# Design review: a minibinder against a Palleronia AsnC family regulator

The target was an AsnC family transcriptional regulator from Palleronia, or possibly one domain of it.

Target sequence: MQCVFVQIRCRPGTAYKVAEEIVLRELQSELYSTSGDFDLLLKLYIPKGQDVGKYINDHLLDIDGIERTLTTLTFRAF

Starting binder, 81 residues: HNLTLEERYENLILAFLILAMENGAGEEFNLEGITDENGTVEEHLRAIIGDLEKLAERGNEEAERLKEEFEEFLEEVEAAS

Predicted complex (target, then binder):
């Protein structure tokens, strides 16, 4: 499994709904409410060898309310 | 009781991202593409320390404290290699 962080910006007023859908899909290892330009920070584990961009597109980006995401990969050498 | 190096790394990255986002720098400090192929974990940790130094120079005390945690972790990684 590979650890990935996703910063999520939501339409005004939708952050709670987006967070609920993420939890219902059981995507998160951890999920945080944040301040600033982004509303949520998602920590998730993706199967090794999986295309991270495709995984996020397939499992996250169709949630209504998401305006933008930024993905941070972690170093897998540990 | 004790966290693995991987768990400590993940916790530090989480803290870094939260701090960056709170300071409006989440996109600026994006670490996309950090992999074994892009260099070493030590090089990437030093880059993060540099980002935290920028925030600390602007008076961010949390950034200064987090920078010190990354520096301590980098020392452990270097000693284990």
């Amino acid at each position: 499994m590979q650890c990935v962080f996703v910063q999520i910006r939501c339409r005004p007023g939708t952050a709670y709904k987006v967070a609920e859908e993420i939890v219902l899909r059981e995507l998160q290892s951890e999920l945080y409410s944040t301040s600033g330009d982004f509303d949520l920070l998602l920590k998730l584990y993706i199967p090794k060898g999986q295309d991270v961009g495709k995984y996020i597109n397939d499992h996250l980006l169709d949630i209504d309310g998401i305006e933008r995401t930024l993905t941070t990969l972690t170093f897998r050498a540990f | 009781h004790n966290l693995t190096l991987e768990e400590r790394y993940e916790n530090l990255i989480l803290a870094f991202l939260i701090l960056a986002m709170e300071n409006g720098a989440g996109e600026e400090f994006n670490l996309e593409g950090i992999t074994d192929e892009n260099g070493t974990v030590e090089e990437h940790l030093r880059a993060i320390i540099g980002d935290l130094e920028k925030l600390a120079e602007r008076g961010n005390e949390e950034a200064e404290r987090l920078k010190e945690e990354f520096e301590e972790f980098l020392e452990e990684v270097e000693a284990a290699s």

The site covered a face of the target's strands, including Phe5, Tyr32, Leu41 and Lys43, along with a loop around Phe38 and the tail from Thr74 to Phe78. The binder's first helix lay across the strands, the loop after it ran past target Leu70 and Thr72, and all three helices met the tail. Every structure and outcome here was computed, and none came from an assay.

## Glu32 to Asp

Glu32, in the binder's loop, only grazed target Thr71. After the edit to Asp, the binder was predicted to hold the target about as tightly as the starting design did. Asp32 brushed target Leu70 and Thr71, and with so little contact, side-chain length probably mattered little. The edit was not kept.

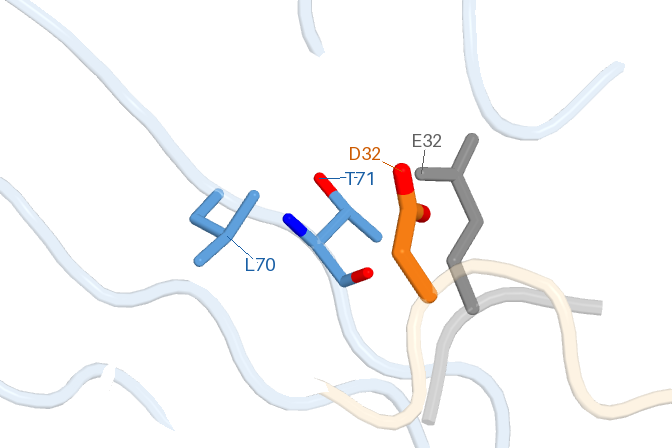
Glu32 to Asp beside target Leu70 and Thr71, with the old side chain gray, the new one orange and target residues blue. Here and below, any dashes link polar atoms that lie close in one sampled model; a bond that most other predictions lack is treated as absent in the text.

## Asp36 to Glu

Further along the binder's loop, Asp36 rested against target Phe75. With Glu in its place, predicted binding was enhanced, and the edit was carried forward.

Glu36 kept that contact and added a salt bridge with target Arg76 and a hydrogen bond to its backbone. The extra methylene probably brought the carboxylate within reach, outweighing the loss of packing by binder Leu14 and Ile18 on target Leu41.

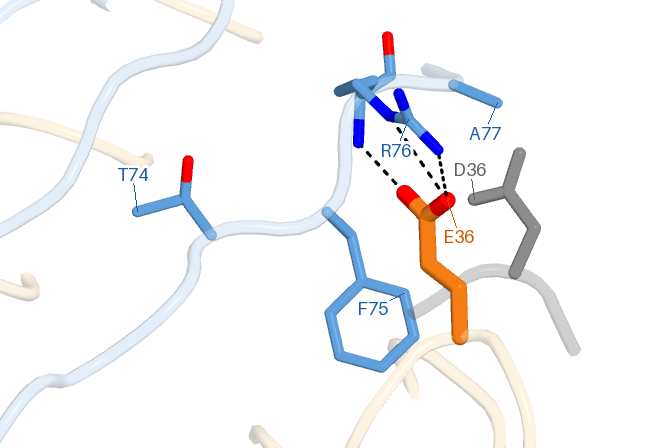
Asp36 to Glu, with target Thr74, Phe75, Arg76 and Ala77.

## Tyr9 to Met

Tyr9, on the binder's first helix, lay against target Thr74, Phe75 and Phe78 and hydrogen-bonded to the Phe75 backbone. The mutant bearing Met was predicted to engage the target less tightly than the best design so far, and was set aside.

Met9 touched only target Phe78, and binder Glu36 lost its bond to the target's Arg76 backbone. A flexible chain with neither ring nor hydroxyl apparently held too little of the tail.

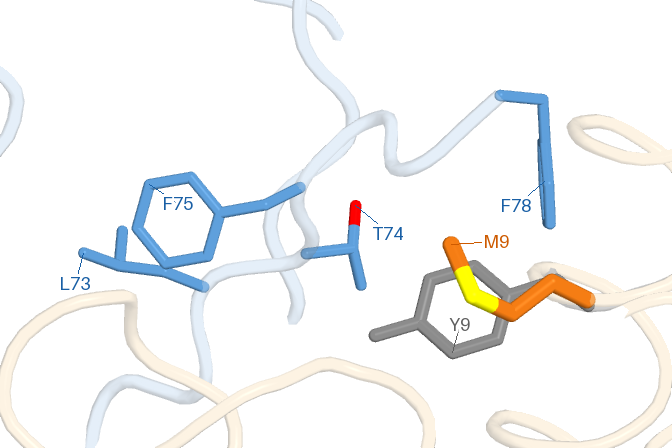
Tyr9 to Met, with target Leu73, Thr74, Phe75 and Phe78.

## Tyr9 to Asp

This mutant put a short acid in place of the same tyrosine, which spanned the target's tail. The edit yielded a looser binder in the model, so Tyr9 stayed.

Asp9 kept target Thr74, Phe75 and the backbone hydrogen bond, but missed Phe78, and the pose shifted. Met and Asp each preserved part of the tyrosine's role, which suggested that the position needed both broad packing and a polar tip.

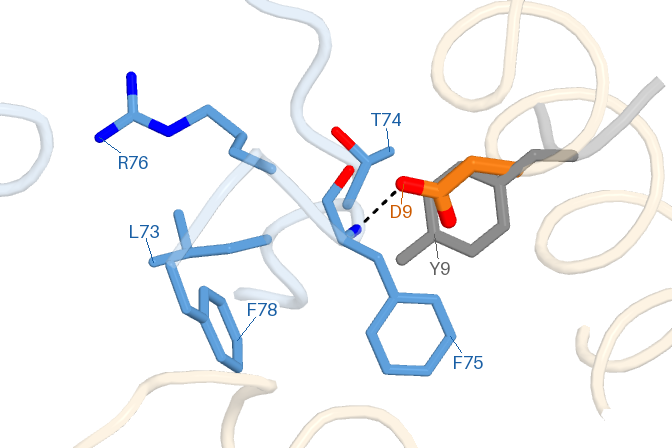
Tyr9 to Asp, with target Leu73, Thr74, Phe75, Arg76 and Phe78.

## Leu14 to Ala

Leu14, on the binder's first helix, sat against target Phe5 and Tyr32. Introducing Ala improved predicted binding, and this mutant became the best design so far.

Ala14 still touched both aromatic residues, while binder Ile18 regained its contact with target Leu41. A methyl group seemed sufficient here, and removing bulk may have let the helix settle better onto the strands.

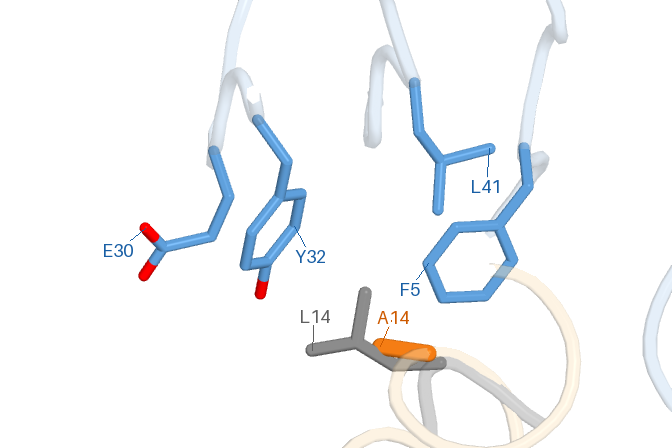
Leu14 to Ala, with target Phe5, Glu30, Tyr32 and Leu41.

## Gly26 to Ala

Gly26, just past the binder's first helix, made a backbone hydrogen bond to target Gln7. After the edit to Ala, the binder was expected to hold on more tightly than the best design so far, and the edit was retained.

The backbone of Ala26 bonded to target Asp37 instead, and the residue packed against target Phe38. Binder Met21 also gained Phe38 contact and a backbone-to-backbone bond with Asp37. The added methyl probably helped seat this region against the target's loop, although binder Leu17 and Glu27 lost packing on target Thr72 and Leu70, respectively.

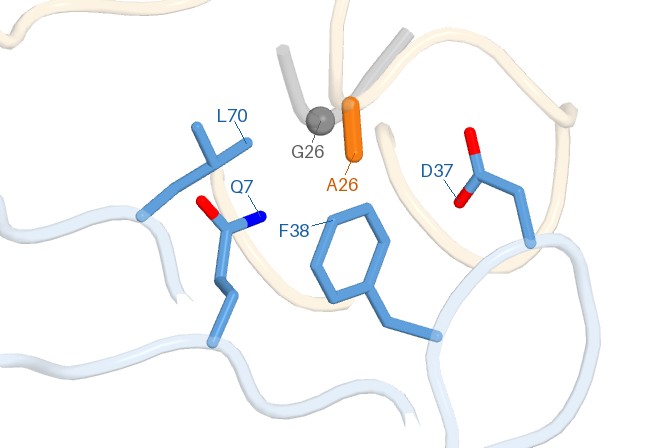
Gly26 to Ala, with target Gln7, Asp37, Phe38 and Leu70.

## Glu6 to Gln

Glu6, early in the binder's first helix, made only glancing contact with target Phe78. With Gln applied, computed binding was greatly reduced, and the edit was dropped.

Gln6 itself gained packing on target Phe78 and hydrogen bonds to the backbone of Ala77 and Phe78. Elsewhere, binder Tyr9 lost target Thr74, Leu17 lost its packing on target Gln7, and Met21 lost its bond to target Asp37. The local gains may have disturbed the rest of the helix, though the contacts did not clearly explain so large a drop.

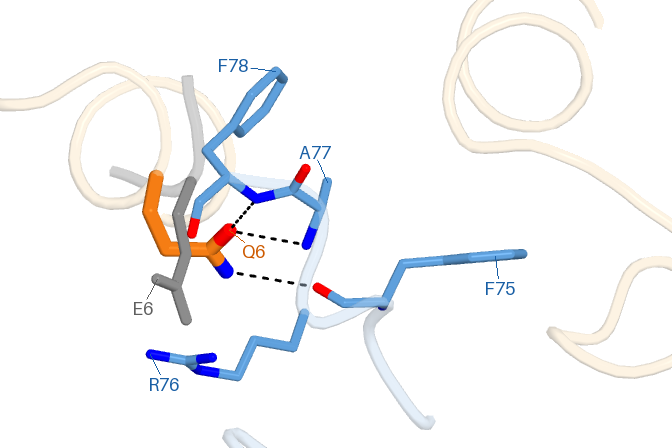
Glu6 to Gln, with target Phe75, Arg76, Ala77 and Phe78.

## Leu17 to Ile

Leu17, on the binder's first helix, nestled among target Phe5, Gln7 and Leu41. The Ile mutant was predicted to engage the target far less tightly than the best design so far, and Leu17 was kept.

Ile17 retained those partners and added target Thr72. However, binder Tyr9 lost both its packing and its hydrogen bond with target Phe75, and Met21 lost its bond to target Asp37. Isoleucine branches next to the backbone, and that shape may have nudged the helix out of place.

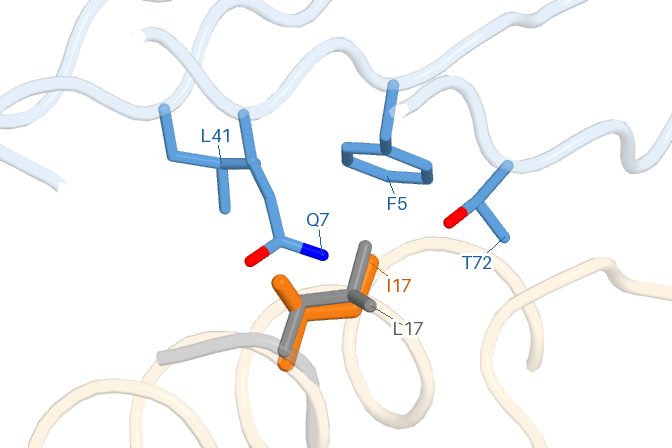
Leu17 to Ile, with target Phe5, Gln7, Leu41 and Thr72.

## Ile34 to Lys

Ile34, in the binder's loop, leaned on target Phe75. Replacing it with Lys yielded a much looser binder by prediction, and the edit was discarded.

Lys34 left Phe75 and only skimmed target Leu73, while binder Glu27 lost its salt bridge with target Arg9 and its contact with target Phe38. A compact hydrophobic side chain probably covered the Phe75 ring and steadied the loop in a way that a long, charged one could not.

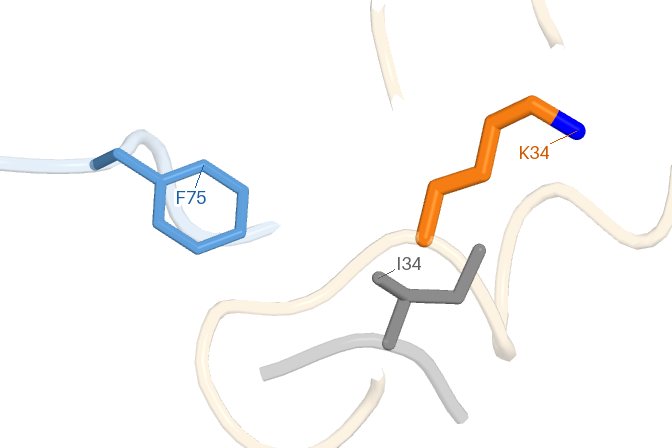
Ile34 to Lys, with target Phe75.

## His44 to Gln

His44, on the binder's second helix, also touched target Phe75. When Gln was introduced, modelled binding improved, making this mutant the best design so far.

Gln44 preserved the Phe75 contact and added a hydrogen bond to the backbone of target Leu73. Its flexible amide likely reached a backbone group that the rigid histidine ring had not.

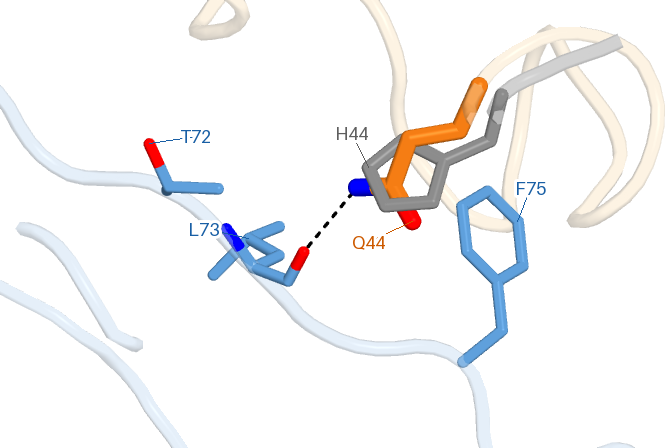
His44 to Gln, with target Thr72, Leu73 and Phe75.

## Glu10 to Gln

Glu10, on the binder's first helix, formed a salt bridge with target Lys43, hydrogen-bonded to target Tyr45 and packed against target Cys3 and Lys43. After the edit to Gln, the binder was predicted to hold on far more loosely than the best design so far, and the edit was rejected.

The mutant could not be placed reliably on the target, so its contacts were unknown. Gln is nearly the same size as Glu but neutral, which pointed to the charge pairing with Lys43 as the likely requirement.

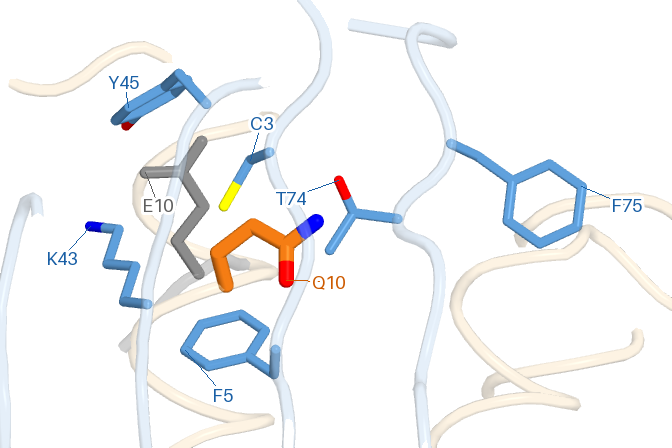
Glu10 to Gln, laid onto the earlier design's pose, with target Cys3, Phe5, Lys43, Tyr45, Thr74 and Phe75.

## Gln44 to Ile

Binder Gln44 combined packing on target Phe75 with a bond to the target's Leu73 backbone. With Ile there, predicted binding was sharply reduced, so Gln44 stayed.

Ile44 still touched Phe75, but its side chain could not hydrogen-bond, and binder Tyr9 lost its hold on Phe75. His, Gln and Ile all contacted that ring, yet only Gln bonded to Leu73, which probably underlay its advantage.

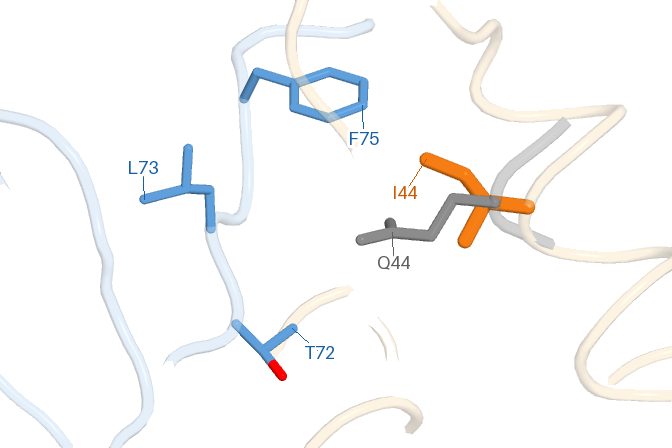
Gln44 to Ile, with target Thr72, Leu73 and Phe75.

## Leu5 to Asp

Leu5, near the start of the binder's first helix, lay against target Phe78. The mutant bearing Asp was computed to engage the target less tightly than the best design so far, and was not kept.

Asp5 still touched Phe78, but a carboxylate was presumably a poorer partner for the ring than a hydrocarbon. Binder Leu17 also lost its backbone bond to target Gln7, and Glu36 its bond to the target's Arg76 backbone.

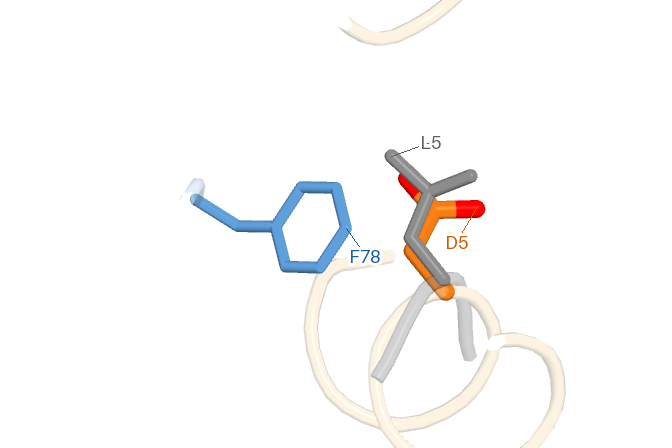
Leu5 to Asp, with target Phe78.

## Ala14 to Ile

Binder Ala14 by now touched only target Phe5. The edit to Ile yielded a far looser binder in the prediction, and Ala14 remained.

No dependable pose emerged for this mutant. Leu had been tolerated here and Ala had done better, so space was probably tight, with isoleucine's branch beside the backbone especially hard to accommodate.

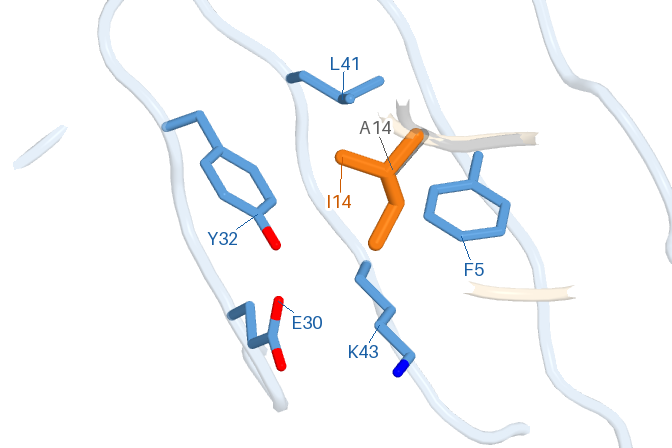
Ala14 to Ile, laid onto the earlier design's pose, with target Phe5, Glu30, Tyr32, Leu41 and Lys43.

## Glu36 to Asp

Binder Glu36 rested on target Phe75 and held target Arg76 through both a salt bridge and a bond to its backbone. Restoring Asp impaired predicted binding, so Glu36 was retained.

Asp36 lost both links to Arg76 and scarcely reached Phe75. The charge was unchanged, so this reversal supported the inference that reach mattered.

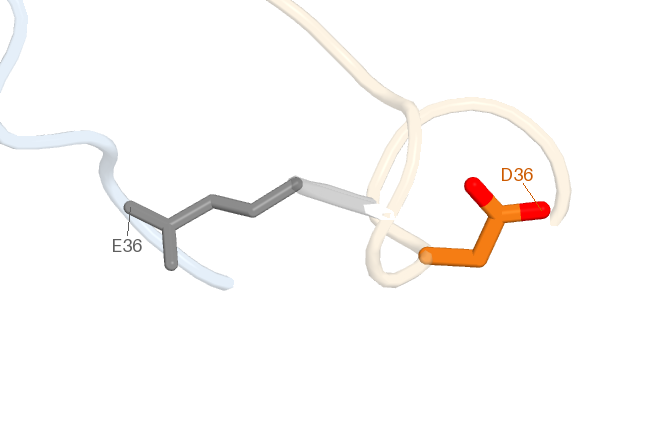
Glu36 to Asp, with the earlier binder laid onto the mutant's pose and no target residue drawn.

## Leu31 to Met

Leu31, in the binder's loop, sat against target Thr72. After the edit to Met, the binder was predicted to hold on about as tightly as the best design so far, which stayed unchanged. Met31 made the same contact, suggesting that either hydrophobic shape would serve.

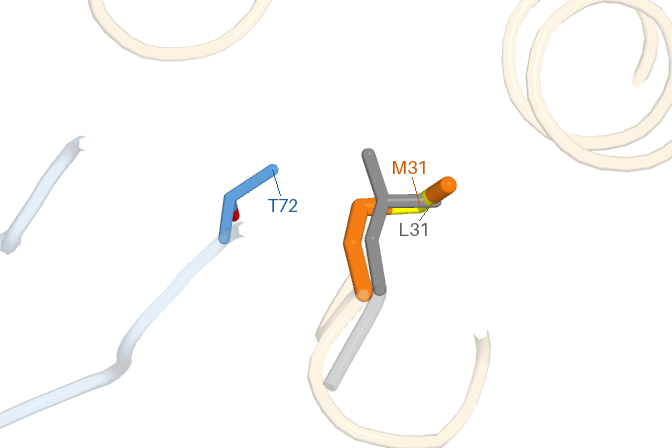
Leu31 to Met, with target Thr72.

## The resulting design

The best design overall carried Leu14 to Ala, Gly26 to Ala, Asp36 to Glu and His44 to Gln. It was predicted to bind far better than the starting design, with a confidently modelled interface.

Final sequence: HNLTLEERYENLIAAFLILAMENGAAEEFNLEGITEENGTVEEQLRAIIGDLEKLAERGNEEAERLKEEFEEFLEEVEAAS

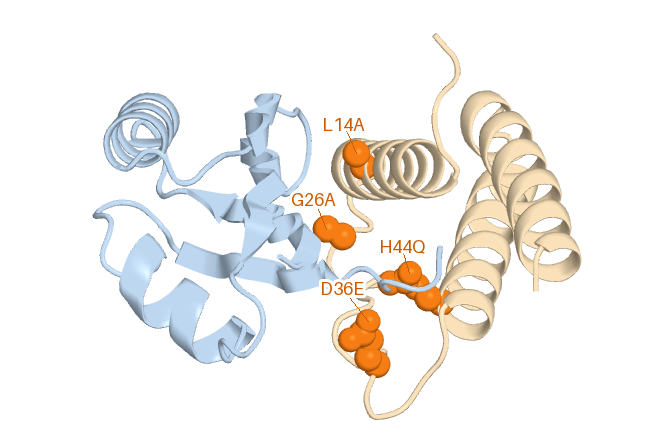
The whole final complex, with the target pale blue, the binder pale orange and the side chains that differ from the start as orange spheres.

## What the predictions favored for this target

At the target's tail, the predictions favored hydrophobic cover for Phe75 and Phe78, supplied by binder Leu5, Tyr9 and Ile34, together with polar groups able to reach the backbone. Binder Tyr9 bonded to target Phe75, Gln44 to target Leu73, and Glu36 to target Arg76, where it also paired charges.

Over the strands, they favored a negative charge at binder position 10 facing target Lys43, a small residue at 14 and leucine at 17. Alanine at binder position 26 suited the target's Asp37 and Phe38 loop. Binder positions 31 and 32 each tolerated a conservative edit.

The edits to avoid were isoleucine at binder positions 14, 17 or 44, neutralizing Glu6 or Glu10 to Gln, shortening Glu36, replacing Tyr9 with Met or Asp, and placing Asp at 5 or Lys at 34. Gln6 and Ile17 both added local contacts while predicted binding fell sharply, so a new contact was best judged alongside what the rest of the interface lost.